The starting design was a 119-residue nanobody modelled against a largely helical surface of an RNA-binding protein from Gammaproteobacteria.

Target sequence, possibly a single domain: VIAFLADEFKVDSVNRIKPGIAEATRAVLRRVPDHVFVRSIDDPDVAVLVGLAREKGIVVTEMGGTLGQYRAVTIIKKVL

Starting nanobody: EVQLVESGGGLVQAGGSLRLFCAASGFTVSSYILAWLRQAPGKRREWVALIFPGGTTMYAKSVKDRFTISRDNAKNTVSLQMNSLKPEDTAIYFCAKMELEDDNWRFSWGQGTQVTVSS

Residues are numbered sequentially along each chain, not by an antibody scheme. The nanobody's CDR2 lay along a helix, with L50, F52 and M58 covering target A47, V48, V50, G51 and L52, while binder residues 54 to 56 hydrogen-bonded to target E55. Framework W47 and K61 sat near target P44 and D42. From CDR3, M98 and W105 met target V48, L100 met target L29, and D103 formed a salt bridge with target R30.

All structures and binding effects here were computed, and only experiments could confirm them. Each design changed the best binder so far, called the template.

## Design 1

With M58I and L100I, the starting design was predicted to remain the better binder. Residue 58 exchanged target V50 for A47 while keeping G51, and residue 100 still touched target L29. These small shifts did not clearly explain the loss.

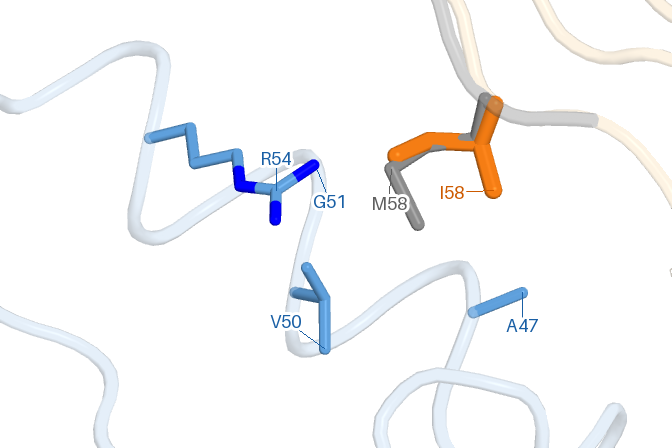
M58I beside target A47, V50, G51 and R54, with the old side chain gray, the new one orange and target residues blue. Only one of the repeated predictions is pictured each time, with dashes for its possible hydrogen bonds; some don't hold up in repeat predictions, and the text doesn't count them.

## Design 2

With M58L and M98V, the binder was predicted to grip the target better, and it became the template. L58 rested on target A47 and V50, and the shorter V98 still reached target V48. Binder I33 gained target L52, while W47 moved its hydrogen bond from the target backbone at P44 to I41. Contacts with target D42 and R30 were lost. Replacing flexible methionines may have lowered the cost of ordering the interface, though neither change was tested alone.

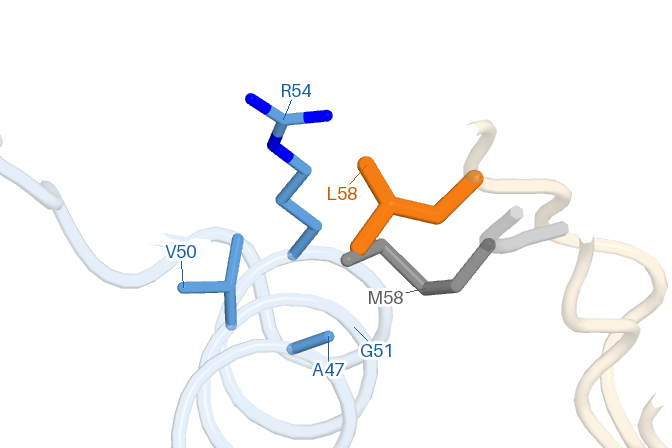
M58L beside target A47, V50, G51 and R54.

## Design 3

After S31T, D103G, W105L and F107W, computed affinity improved, and all four were carried forward. F107 had touched only target P44, whereas W107 also covered target V48 and hydrogen-bonded to D45, as an indole NH can and a phenyl ring cannot. The smaller L105 kept target D45 and V48 but released T25 and L52. Residue 103 gave up the template's salt bridge to target R26, which instead bonded to the binder backbone at D102. T31 made no stable contact. W107 was a plausible contributor, but the credit could not be divided.

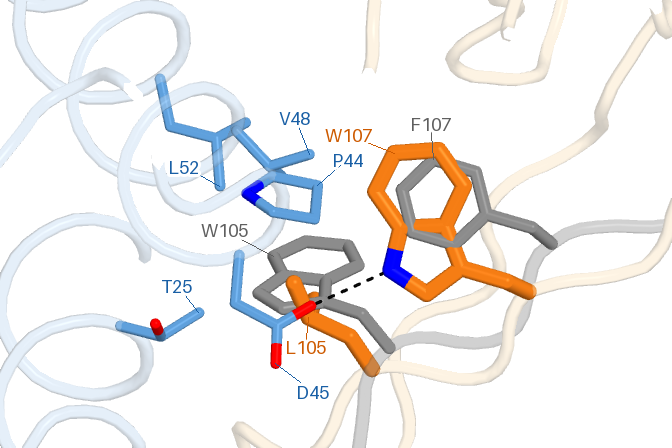
W105L and F107W with target T25, P44, D45, V48 and L52.

## Design 4

T57I and E101D registered as a predicted draw for affinity, leaving the template unchanged. Residue 57 only grazed target R54 in either form, and neither acid at 101 held a target contact. Both positions appeared peripheral.

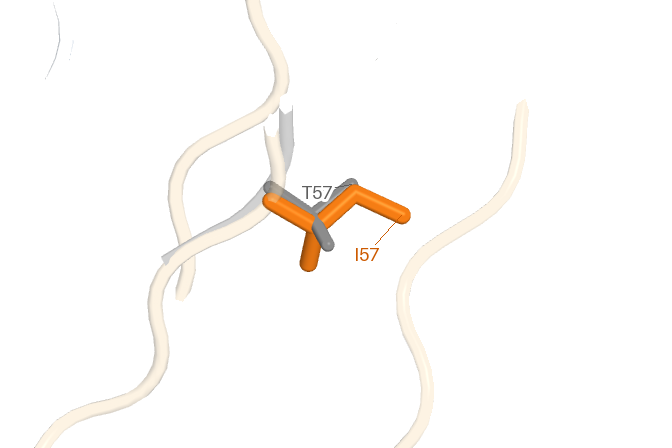
T57I, with no target residue close enough to be drawn.

## Design 5

The L50W, G54Y, G103E and W107N variant lost much of its predicted affinity. N107 retained none of the tryptophan's contacts with target P44, D45 and V48. The bulky W50 touched target P44 in place of V48, and binder V98 also lost V48. E103 formed salt bridges with target R26 and R30, and Y54 leaned on target E55, but these gains apparently could not repay the loss of central nonpolar packing.

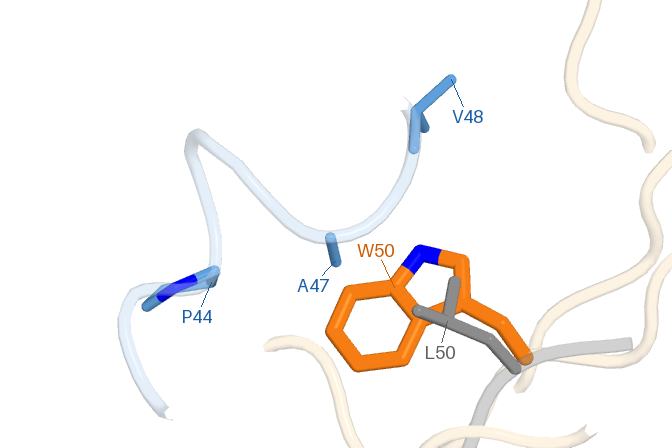
L50W beside target P44, A47 and V48.

## Design 6

The binder carrying L50W, G55Y, T57D and G103W was expected to bind far less tightly than the template. W50 spanned target P44, A47 and V48, W103 reached target R26 and L29, and Y55 kept its backbone bond to target E55. D57 made no lasting contact. Meanwhile binder I33, V98 and D102 lost their hold on target L52, V48 and R26, respectively, suggesting that added bulk had disturbed the surrounding fit.

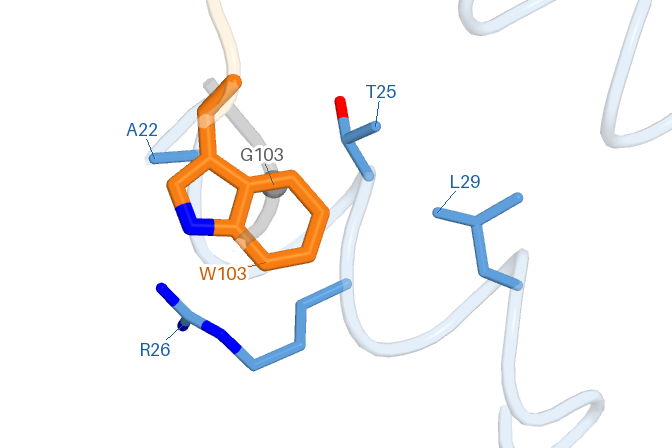
G103W beside target A22, T25, R26 and L29.

## Design 7

G54Y and L105M matched the template in predicted binding and were not adopted. M105 kept target D45 and V48 and added L49, consistent with room for another aliphatic side chain. Y54 lay against target E55, but the backbone bonds from binder residues 54 and 55 to that glutamate disappeared. Gains and losses may have cancelled.

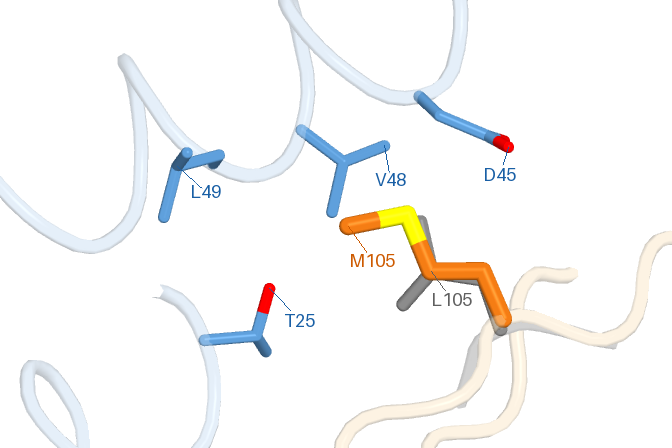
L105M beside target T25, D45, V48 and L49.

## Design 8

With I33V, L34M, T57I and L100I, the modelled grip improved, and this design became the template. V33 only brushed target V48 and L52, and I100 kept target L52 while releasing L29. Neither M34 nor I57 held a target contact, but the binder backbone at T56 regained a hydrogen bond to target E55. The contacts explained little, although subtle reseating of the loops was possible. T57I and L100I had each appeared earlier in designs that brought no gain.

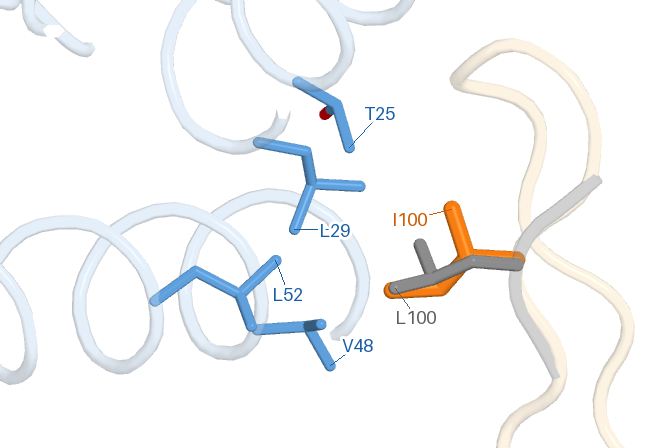
L100I beside target T25, L29, V48 and L52.

## Design 9

After V33Y and L50K, computed affinity fell far below the template's. K50 hydrogen-bonded to the target backbone at P44 and kept A47, but lost the leucine's contact with V48, which Y33 only skimmed. The backbone bond from binder T56 to target E55 also went. Placing a charge on this nonpolar patch probably carried a desolvation cost, though lysine was not tested alone.

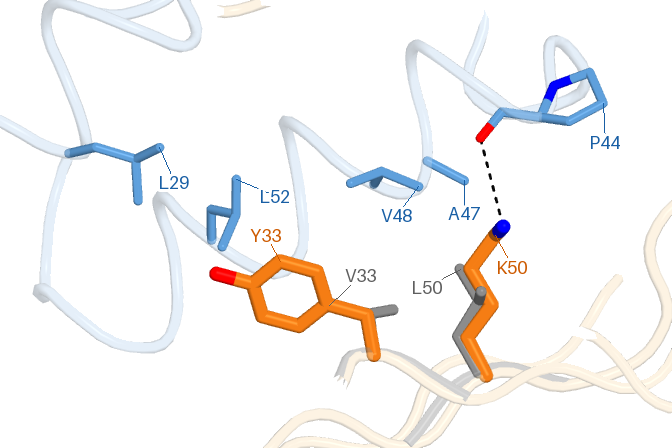
L50K and V33Y with target L29, P44, A47, V48 and L52.

## Design 10

L50I and G55R were predicted to leave affinity about level, so the template stood. I50 kept target A47 without V48, indicating that this particular V48 contact could be spared. R55 bonded to target E55 through its backbone, as glycine had, and formed no salt bridge despite the complementary charge.

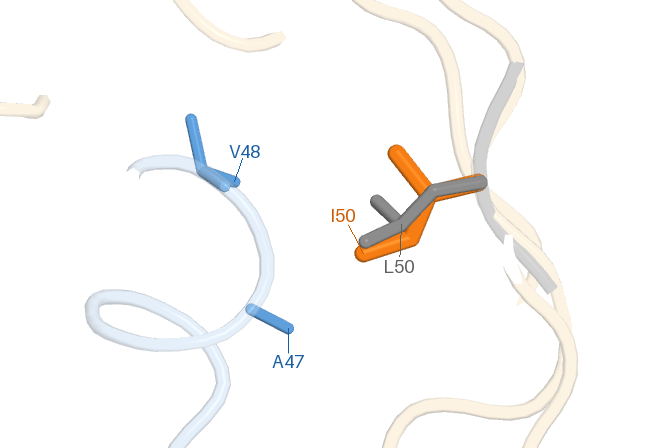
L50I beside target A47 and V48.

## Design 11

The F52W, P53Y, T56K and V98W variant suffered a large predicted loss of affinity. It had no reliable pose, so its contacts could not be interpreted. In the template, F52 lay across target V48, G51, L52 and E55, P53 and T56 bordered target E55, and V98 touched target V48. Enlarging all four may have overcrowded the helix face.

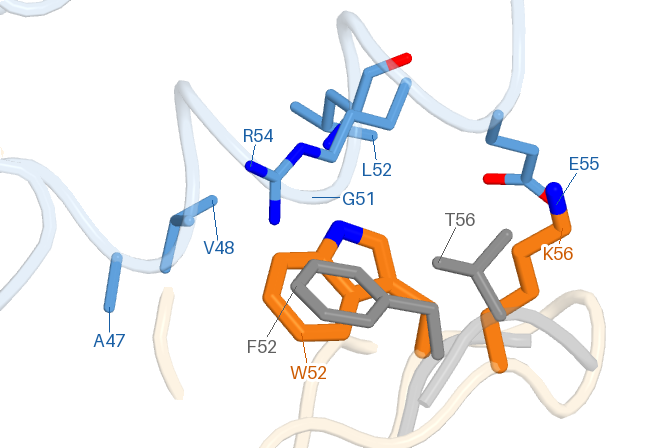
F52W and T56K with target V48, G51, L52, R54 and E55.

## Design 12

The binder with G55Y, T56R, V98L and L105N was computed to bind far more weakly than the template and could not be placed with confidence. The changes affected both the turn holding target E55 and the aliphatic pair against target V48. A polar asparagine might suit that valine poorly, but no single cause could be assigned.

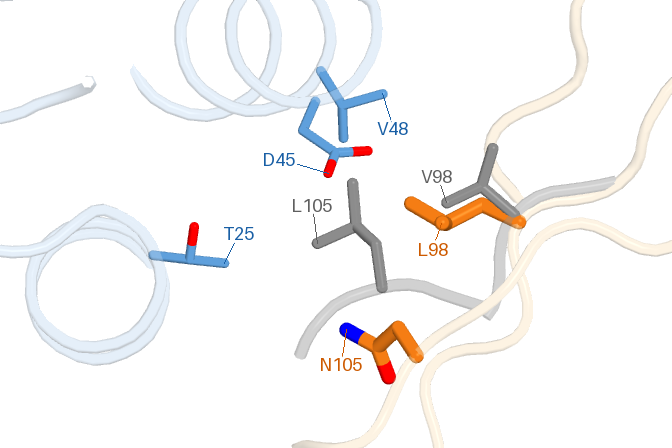
L105N and V98L, laid onto the earlier design's pose, with target T25, D45 and V48.

## Design 13

Against T56N, V98M, G103D and L105Y, the template remained by far the better predicted binder. D103 made salt bridges with target R26 and R30, and N56 hydrogen-bonded to target E55. However, Y105 left target D45 for T25 and L29 while keeping V48, M98 only grazed that valine, and binder F52 lost it. As in design 5, new ion pairs seemed unable to offset looser central packing.

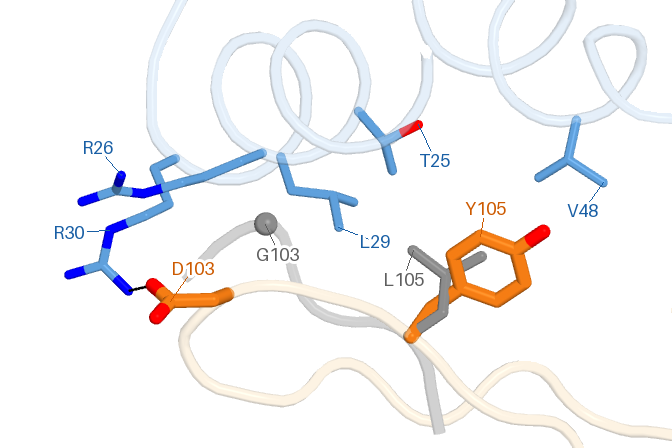
L105Y and G103D with target T25, R26, L29, R30 and V48, the old binder laid onto the new pose.

## Design 14

With L58E and I100Y, the binder was expected to grip less well. L58 had lain against target V50, G51 and R54, and glutamate traded this packing for a salt bridge to R54. Y100 kept target L52 and added L29, while binder W47 lost a bond to the target backbone at D42. An exposed ion pair competes with water and may have been worth less than the leucine's fit.

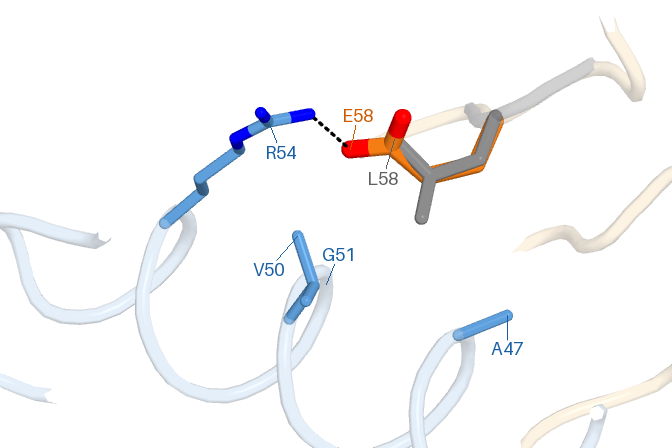
L58E beside target A47, V50, G51 and R54.

## Design 15

After F52Y, P53N, T56I and W107K, predicted affinity dropped steeply, and no dependable pose emerged. The design altered two broad aromatic contacts at once, those of F52 around target G51 and W107 around target P44 and D45. Greater polarity at these sites was a possible cause, inseparable from the changes beside target E55.

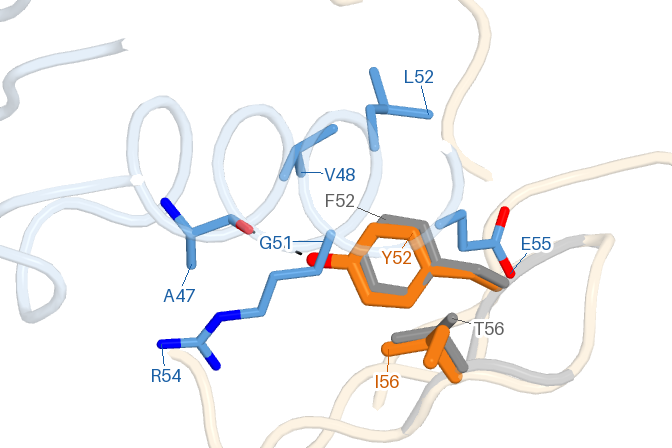
F52Y and T56I with target V48, G51, L52, R54 and E55.

## Design 16

F52T, G55A, T56K and D102S signalled a large loss of computed affinity, again with no trustworthy placement. Threonine was probably too small to cover the surface that F52 had occupied over target G51. Binder G55, T56 and D102 had supplied backbone bonds to target E55 or R26, whose fate was unknown.

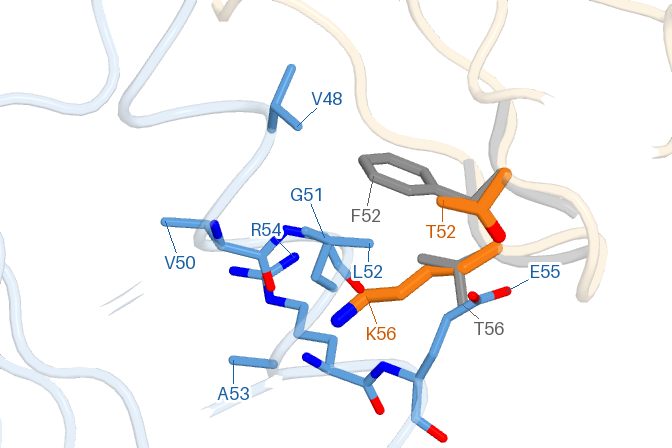
F52T and T56K, laid onto the earlier design's pose, with target V48, G51, L52, R54 and E55.

## Design 17

The L58E and W107F variant lost predicted affinity heavily. E58 again paired with target R54, this time retaining G51, but F107 held no stable contact. Binder W47 also lost its bonds to the target backbone at I41 and D42. The loss was more severe than in design 14, which shared L58E, pointing toward the missing tryptophan without isolating it.

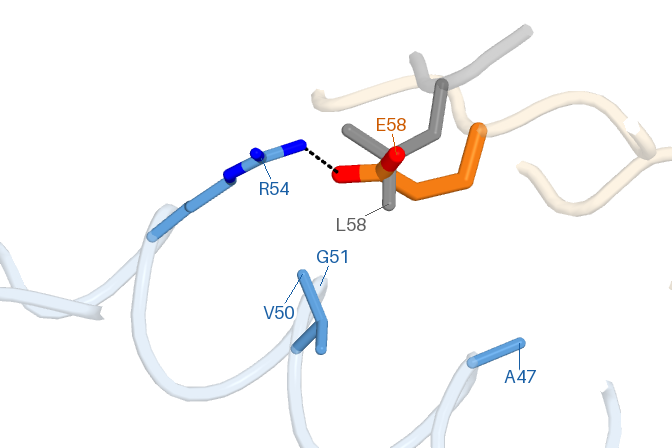
L58E with target A47, V50, G51 and R54.

## Design 18

The G103N and W107F binder was modelled as binding far less tightly than the template. F107 merely brushed target P44, D45 and V48 and could not donate the hydrogen bond. N103 touched target T25 and R26, but neighbouring D102 lost its backbone bond to that arginine. Either the smaller ring or the loss of glycine's flexibility could have contributed.

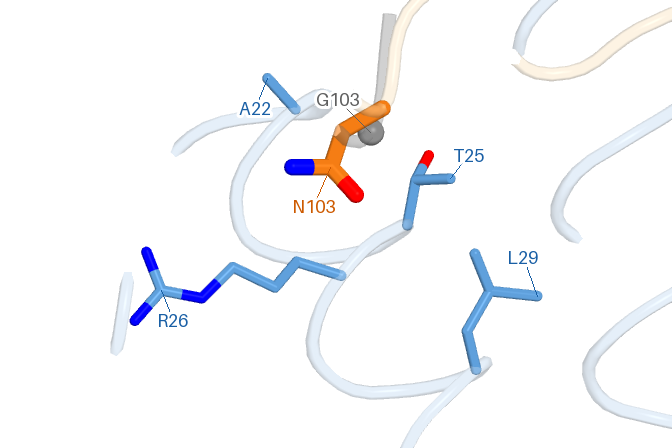
G103N beside target A22, T25, R26 and L29.

## Design 19

With P53N and I100R, the template was still predicted to be the better binder. N53 stayed at the fringe of target E55, R100 kept target L52 and added L29, and binder L58 lost target G51. The contacts offered no clear explanation, though losing proline's rigidity or bringing a charge near two leucines may have been costly.

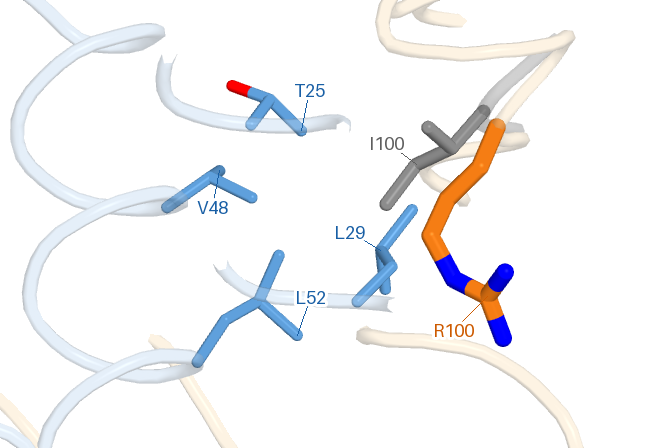
I100R beside target T25, L29, V48 and L52.

## The final design and the target's preferences

Design 8 was the best overall, with a confidently modelled interface and far better predicted binding than the start. It carried S31T, I33V, L34M, T57I, M58L, M98V, L100I, D103G, W105L and F107W.

Final sequence: EVQLVESGGGLVQAGGSLRLFCAASGFTVSTYVMAWLRQAPGKRREWVALIFPGGTILYAKSVKDRFTISRDNAKNTVSLQMNSLKPEDTAIYFCAKVEIEDGNLRWSWGQGTQVTVSS

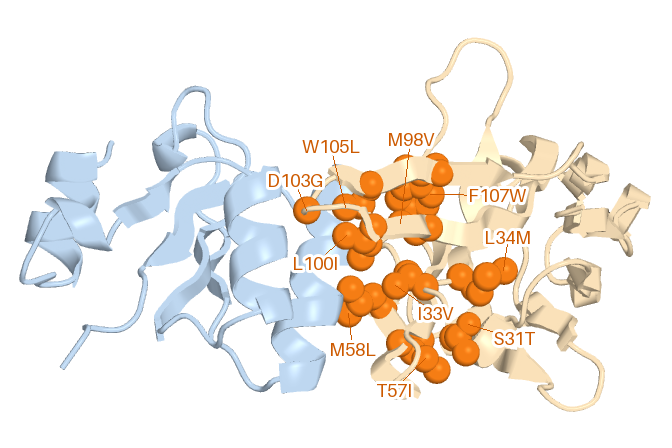
The final complex, with the target pale blue, the binder pale orange and side chains that differ from the start shown as orange spheres.

The predictions favored a close nonpolar fit around target V48 and its helix. Binder F52 provided a flat ring over target G51, surrounded by moderately sized aliphatic residues at binder positions 50, 58, 98, 100 and 105. Tryptophan at 107 combined packing with a hydrogen bond to target D45, and every design that replaced it or F52 fared far worse, always alongside other changes.

At the edges, the favored hydrogen bonds involved backbone: binder W47 to that of target I41 and D42, the binder's 54 to 56 turn to target E55, and binder D102, beside a glycine, to target R26. Designs that replaced T56 all fared far worse too, whereas positions 54, 55, 57 and 101 tolerated some variation.

The predictions argued against tryptophan or lysine at 50, glutamate at 58, and enlarging several central residues together. No design that gained salt bridges to target R26, R30 or R54 while giving up packing on the central helix came out ahead.